Mutating a nanobody against Protein DOWNSTREAM OF FLC

The target is Protein DOWNSTREAM OF FLC from Arabidopsis thaliana: VGTPFHIEGSVYCDTCRFGFETIATQYIRGARVRIVCKDRVTLKSELVGVAVTGPDGKYKVAVRGDRQDQQCLAELVHSPLSRCQEADPGRSTATVILTRSNGAASTRHYANAMGFFRDEPLRGCAALRKRYLADGDNRAI

The starting nanobody, numbered sequentially along its chain, is: QLQLVESGGGLVQAGGSMRLSCAASRNFNNYVMGWHRQAPGKQRELVAKIAGRLIEYADSVKGRFTISRDNTKNTVYLQMNSLKVEDTAVYYCAAFIVLTDERYWGQGTQVTVSS

Predicted starting complex, target first:
């Protein structure tokens, strides 16, 4: 019988505007996400789910039906965090694959984290930039 | 297991241009992506790296090379302009996951700059 797929993901505030998560990332409670699927044959888009992130910045949404014939994305809709509402165009969508026919063993799917930029970088972001980018620059394999 | 596949290398005249591509086999949001090169008899050296919006270049290529990323294709590019004979090397794509200290390398692509 048609057990729904469960999509799980997270929404973060990119507190340094780096374009990725760091130890300074703030996860956003109450952010809104939607799941949109596009039919590969008819090219019609369908809103198949909506979610709001919980206290830990994570969301979970159930989507019914095997969607082998569709391309599905999780998309950012809104951040309630007043200083962090600019969607990062590089991290504002995440691909989800909602089919068992591609060899998936589970109905649970984890989407890549999506992020909004903080208006201004936090104090200390220069040091974090150095930490996250300096590692491995001059090291042998 | 992550796979990186470079393409675009070959022979080019000095002063010319060439674009290298690196396709990743899966999407990792926290990658530091980079290009390294190794000339005969020399140690492998960093050329350029990109992580999200952060970009850094080796001094020897600054102003001539541009690294960029197409997030929809999970592909990193290295645009090389005003090529010099000393740019001749095998160019390697690398992916580095900062928090796990994991490193992945492509097989390399030869770039030969003739005068």
């Amino acid at each position: 019988v048609g057990t729904p797929f469960h999509i799980e993901g997270s929404v973060y505030c990119d507190t340094c505007r780096f374009g990725f998560e760091t130890i300074a990332t703030q996860y956003i409670r109450g952010a809104r996400v939607r799941i949109v699927c596009k039919d590969r044959v008819t090219l019609k888009s369908e809103l198949v789910g909506v979610a709001v992130t919980g206290p830990d910045g994570k969301y979970k949404v159930a989507v019914r039906g095997d969607r082998q014939d569709q391309q599905c994305l999780a998309e950012l809709v809104h951040s309630p965090l007043s200083r962090c509402q600019e969607a990062d165009p590089g991290r504002s969508t995440a691909t989800v694959i909602l089919t068992r026919s591609n060899g998936a063993a589970s109905t649970r799917h984890y989407a890549n984290a999506m992020g909004f930029f903080r208006d201004e970088p936090l104090r200390g972001c220069a040091a974090l930039r150095k930490r996250y980018l300096a590692d491995g620059d001059n090291r042998a394999i | 297991q992550l796979q990186l596949v470079e393409s675009g290398g070959g022979l080019v005249q000095a002063g010319g241009s060439m674009r290298l591509s690196c396709a990743a086999s899966r999407n990792f949001n926290n990658y530091v992506m980079g290009w390294h090169r190794q000339a005969p008899g020399k140690q492998r050296e960093l050329v350029a790296k990109i992580a999200g919006r952060l970009i850094e270049y080796a001094d020897s290529v600054k102003g001539r090379f541009t690294i960029s990323r197409d997030n929809t294709k999970n592909t990193v590019y290295l645009q090389m302009n005003s090529l010099k004979v000393e740019d001749t090397a095998v160019y390697y794509c690398a992916a580095f996951i900062v928090l796990t200290d994991e490193r992945y390398w492509g097989q390399g692509t030869q770039v030969t700059v003739s005068s």

All structures and binding outcomes here come from computation, and none has been measured.

Problem: What does D to N at position 101, in the binder's CDR3 loop, do?

Solution: Computed binding goes up, and this design becomes the running best. The starting nanobody has no reliable placement on the target, whereas N101 now rests against target R139. An aspartate would ordinarily suit an arginine, so this contact alone does not explain the gain.

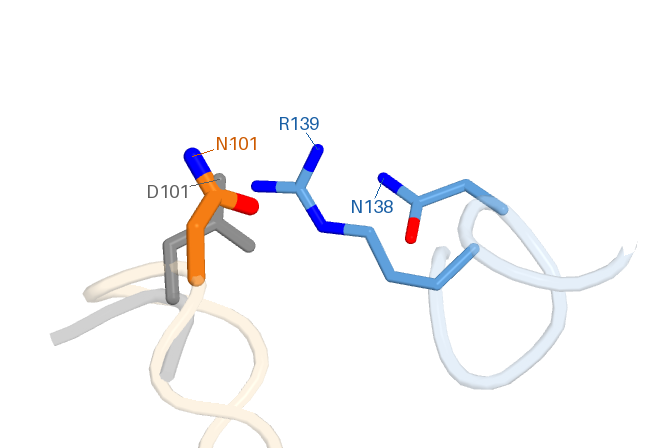
D to N at position 101 near target N138 and R139, with the old binder laid onto the new pose, the old side chain gray, the new one orange and target residues blue. These views use one predicted model apiece and draw its polar contacts as dashes; the description keeps to bonds found in a majority of the models.

Problem: How do L to I at position 54 in CDR2 and V to F at position 98 in CDR3 fare together?

Solution: Predicted affinity is much higher, and both mutations carry forward. I54 meets the same target residues as the leucine: F18, F20, R129 and L133. Position 98 trades target D135 for F20 and Y132, and binder L99 also gains contact with Y132. An aromatic ring between aromatic partners is a plausible source of the gain, though this pair alone cannot assign the credit.

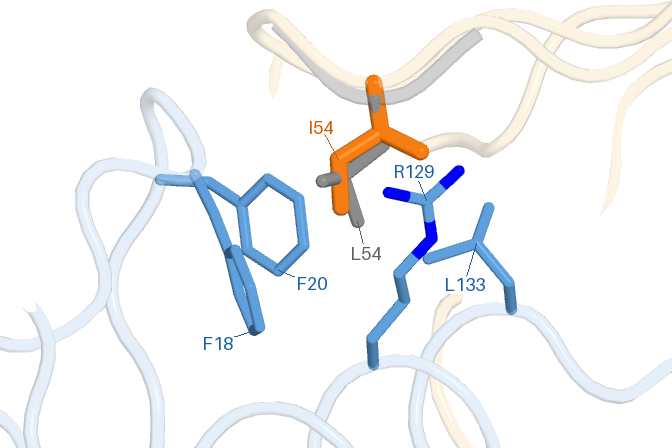
L to I at position 54, beside target F18, F20, R129 and L133.

Problem: What about G to T at position 52 with I to L at position 54, both in CDR2?

Solution: The calculation strongly disfavors the pair, so neither is kept. In the running best, G52 grazes target F18, G19 and F20, while I54 sits in its largely hydrophobic patch. The mutated binder cannot be placed with confidence. Threonine may crowd a spot where glycine fits.

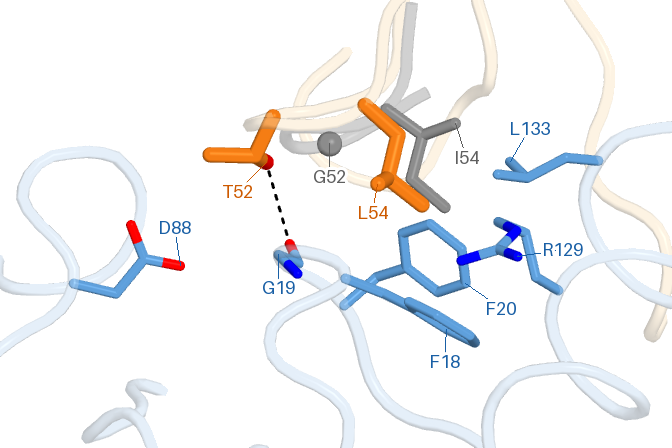
G to T at position 52 and I to L at position 54, with target F18, G19, F20, R129 and L133.

Problem: What happens in CDR3 with F to D at position 98 and R to S at position 103?

Solution: Computed binding drops sharply, and the running best stands. The mutations remove the ring lying against target F20 and Y132, and an arginine that brushes target D135, G136, D137 and R139. No dependable pose remains. Lost aromatic packing and a more negative loop near target aspartates could both contribute.

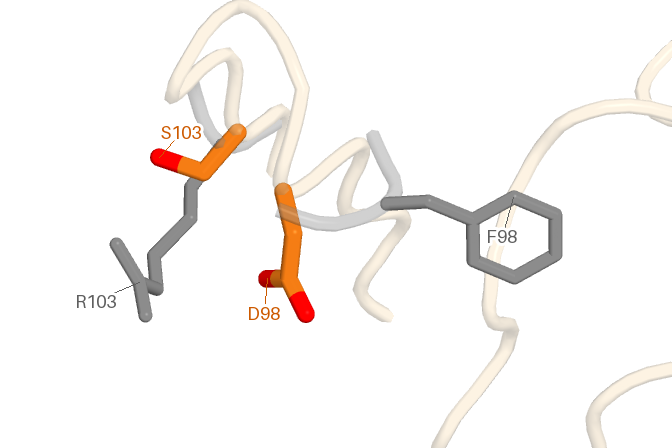
F to D at position 98 and R to S at position 103, with the old binder laid onto the new pose.

Problem: How does F to Y at position 96, in CDR3, compare?

Solution: It is predicted to be harmless but no real help, so F96 stays. The phenylalanine leans on target A134, while the tyrosine only skims D135. Elsewhere, the backbones of binder L99 and T100 gain hydrogen bonds to target R139, binder N27 meets target N112, and binder N29 loses target R91. These changes appear to cancel out.

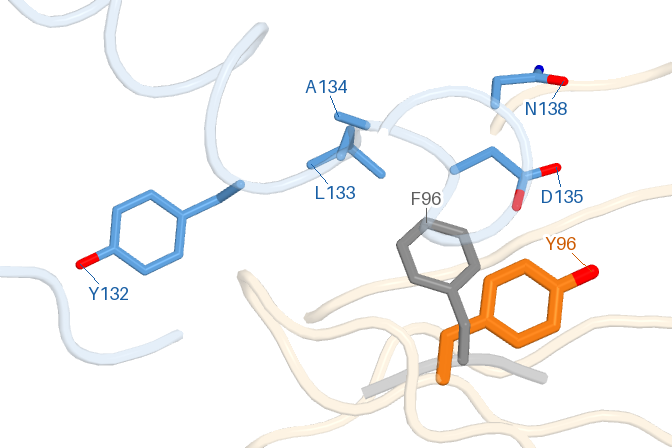
F to Y at position 96, near target A134, D135 and their neighbors.

Problem: What does I to L at position 54 do by itself?

Solution: It is predicted to be helpful, giving a new running best. Leucine keeps the contacts with target F18, F20, R129 and L133, and binder E56 now reaches L133 too. Leucine branches farther from the backbone, which may fit this patch better.

This also clarifies two earlier pairs. With the original leucine restored, F98 accounts for the large predicted gain, and T52 is the likely cause of the loss when it accompanies L54.

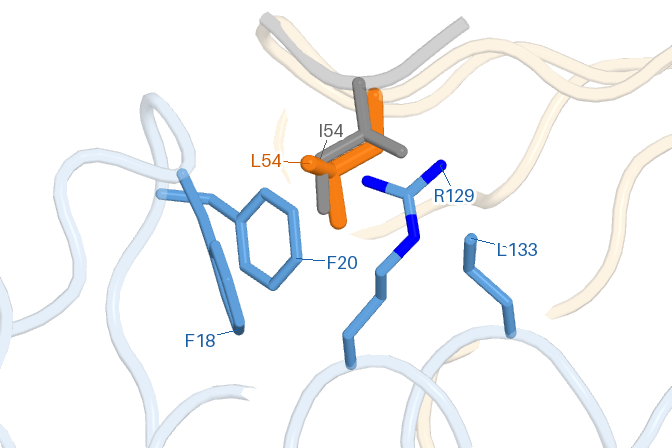
I to L at position 54, among target F18, F20, R129 and L133.

Problem: What comes of G to W at position 52 in CDR2 with L to Y at position 99 in CDR3?

Solution: The pair is expected to hurt badly and is dropped. Beforehand, G52 lies lightly against target F18, G19 and F20, and L99 contacts target R131 and Y132. Afterward, the binder has no convincing position. A lack of room at 52 would fit both this result and the threonine one, although Y99 may share the blame.

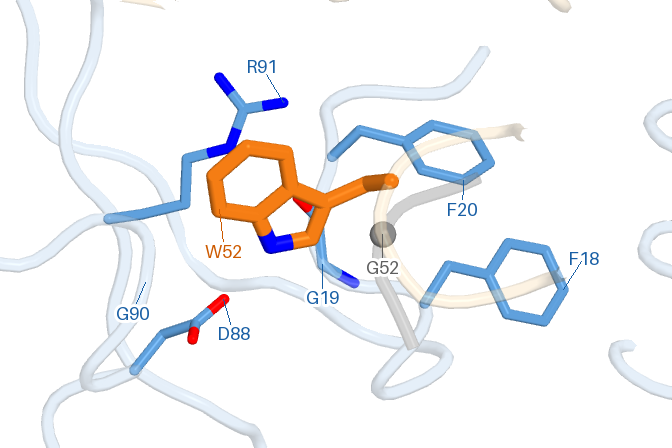
G to W at position 52, near target F18, G19, F20, D88, G90 and R91.

Problem: How does CDR1 respond to N to Y at position 27 and N to W at position 29?

Solution: Predicted affinity is far lower, so both asparagines stay. They make only glancing contacts, N27 with target N112 and N29 with target F20, R91 and N112. Y27 presses against N112 and W29 against target G19 and R91, but the binder shifts.

Binder R53 loses its hydrogen bond to the target R17 backbone and its contact with G19, binder V32 leaves target L133, and binder K49 approaches the like-charged target R139. A new hydrogen bond from binder H36 to target D135 and a salt bridge from binder E56 to R139 apparently cannot compensate.

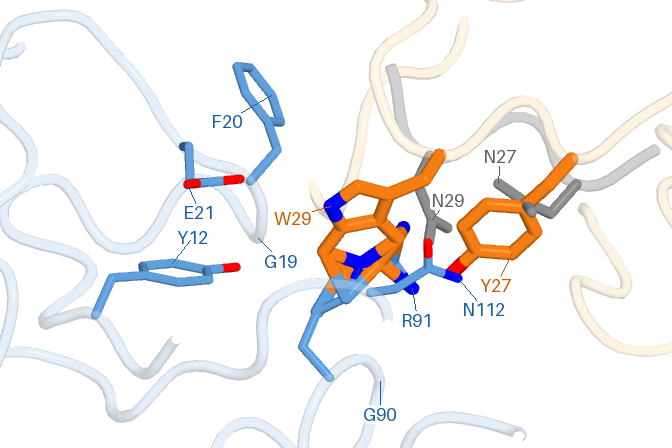
N to Y at position 27 and N to W at position 29, with target G19, F20, R91 and N112.

Problem: What is the effect of E to W at position 56, in CDR2?

Solution: It is predicted to be very harmful, and E56 is retained. The glutamate lies against target L133, while the tryptophan design has no trustworthy pose. The ring may be too bulky here, even beside a hydrophobic partner, or the lost charge may matter.

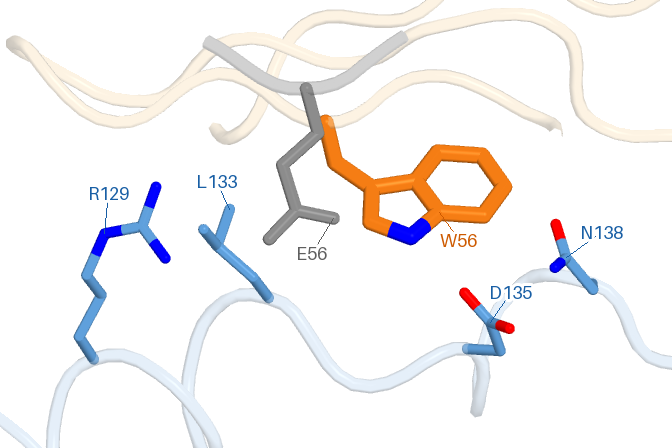
E to W at position 56, near target R129, L133, D135 and N138.

Problem: What about A to M at position 51 in CDR2 with L to Y at position 99 in CDR3?

Solution: Computed binding goes down, and the running best is unchanged. M51 touches target F20, as alanine does. Y99 gives up target R131 but keeps Y132 and hydrogen bonds to it. Binder F98 adds target R131 and D135, and the binder N101 backbone bonds to target R139.

However, binder V32 and E56 both lose target L133, and binder R53 loses its bond to the target R17 backbone. Those losses seem to outweigh the gains, though neither mutation can be singled out.

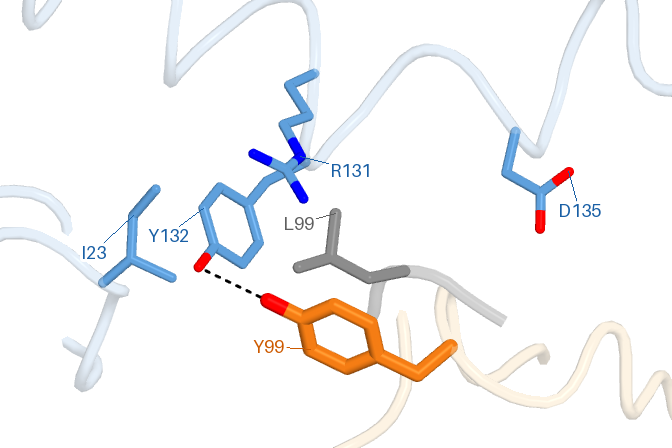
L to Y at position 99, with target I23, R131, Y132 and D135.

Problem: How does L to F at position 99 fare?

Solution: Predicted affinity is about the same, and L99 stays. Phenylalanine covers target R131 and Y132 just as leucine does, suggesting that either hydrophobic side chain serves. Binder R103 gains a salt bridge with target D137 and binder F96 reaches target N138, while binder E56 loses target L133.

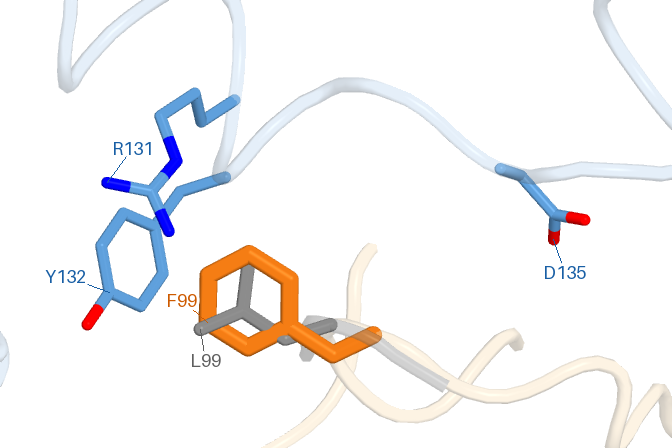
L to F at position 99, beside target R131, Y132 and D135.

Problem: And L to H at position 99?

Solution: This mutation is disfavored by the calculation and is not kept. Histidine makes no lasting target contact, perhaps because it is too polar to replace leucine against R131 and Y132. Binder V32 loses target L133, and binder F96 trades target D135 for A140. The salt bridge from binder R103 to target D137 appears here too, without rescuing the design.

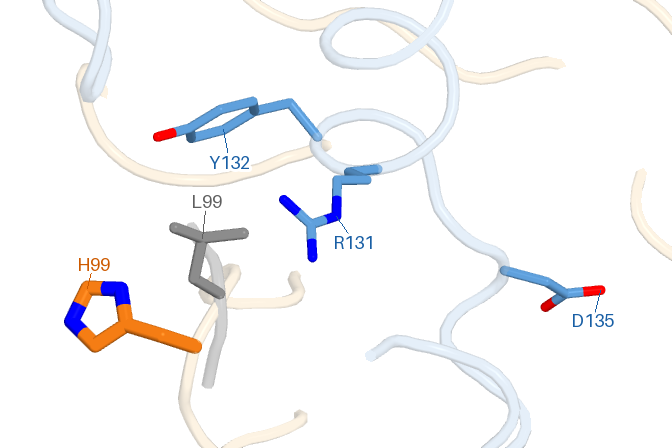
L to H at position 99, beside target R131, Y132 and D135.

Problem: What does R to D at position 103, in CDR3, do?

Solution: Computed binding falls steeply, so R103 remains. The arginine only brushes target G136 and D137, yet with aspartate the binder has no reliable placement. Repulsion from target D137 is a reasonable inference, as is the loss of a useful positive charge, which the earlier serine design also lacks.

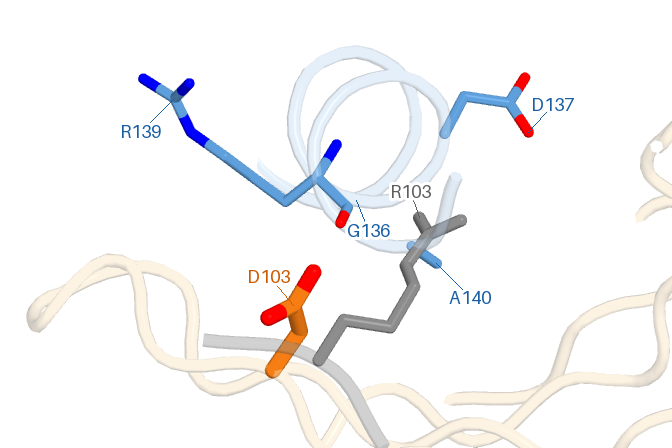
R to D at position 103, near target G136, D137, R139 and A140.

Problem: What follows from A to F at position 51 in CDR2 and L to K at position 99 in CDR3?

Solution: Together they are expected to hurt greatly, and neither carries forward. F51 keeps alanine's contact with target F20, but K99 lets go of target R131 and Y132, and the binder moves. Binder F98 gains target A134, and binder R103 forms a salt bridge with target D137. As in the methionine design, binder V32 and E56 lose target L133, and binder R53 loses its bond to target R17. Bulk at 51 may pry these contacts apart, although position 99 changes in both designs.

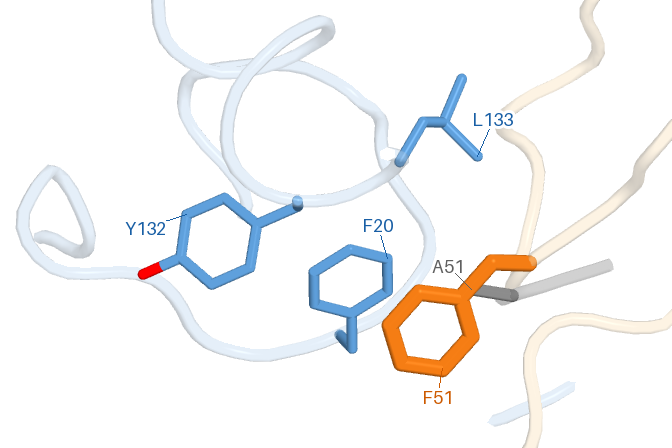
A to F at position 51, with target F20, Y132 and L133.

The best design overall carries V to F at position 98 and D to N at position 101: QLQLVESGGGLVQAGGSMRLSCAASRNFNNYVMGWHRQAPGKQRELVAKIAGRLIEYADSVKGRFTISRDNTKNTVYLQMNSLKVEDTAVYYCAAFIFLTNERYWGQGTQVTVSS

Its predicted affinity is far higher than the starting nanobody's, and the modelled interface is moderately confident.

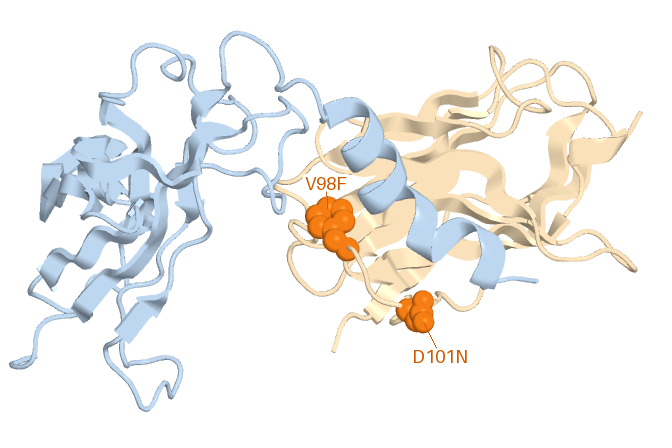
The whole final complex, with the target pale blue, the binder pale orange and the side chains that differ from the start as orange spheres.

The predictions favor a binder that covers target F18, F20, Y132 and L133 with well-fitted hydrophobic side chains. On the binder, that means an aromatic ring at 98, leucine over isoleucine at 54, and leucine or phenylalanine at 99. Binder A51, V32 and E56 add packing, while R53 hydrogen bonds to the backbone of target R17 and F18, and binder K49 to that of target L133. Position 96 accepts phenylalanine or tyrosine, and neutral asparagine is preferred to aspartate at 101.

The calculations argue against aspartate at binder position 103, tryptophan at 56 and histidine at 99, and for keeping glycine at 52. Less certainly, since the mutations come in pairs, they discourage bulk at 27, 29 and 51 and charge at 98 and 99. New hydrogen bonds and salt bridges bring no predicted benefit in designs that loosen the hold on target L133.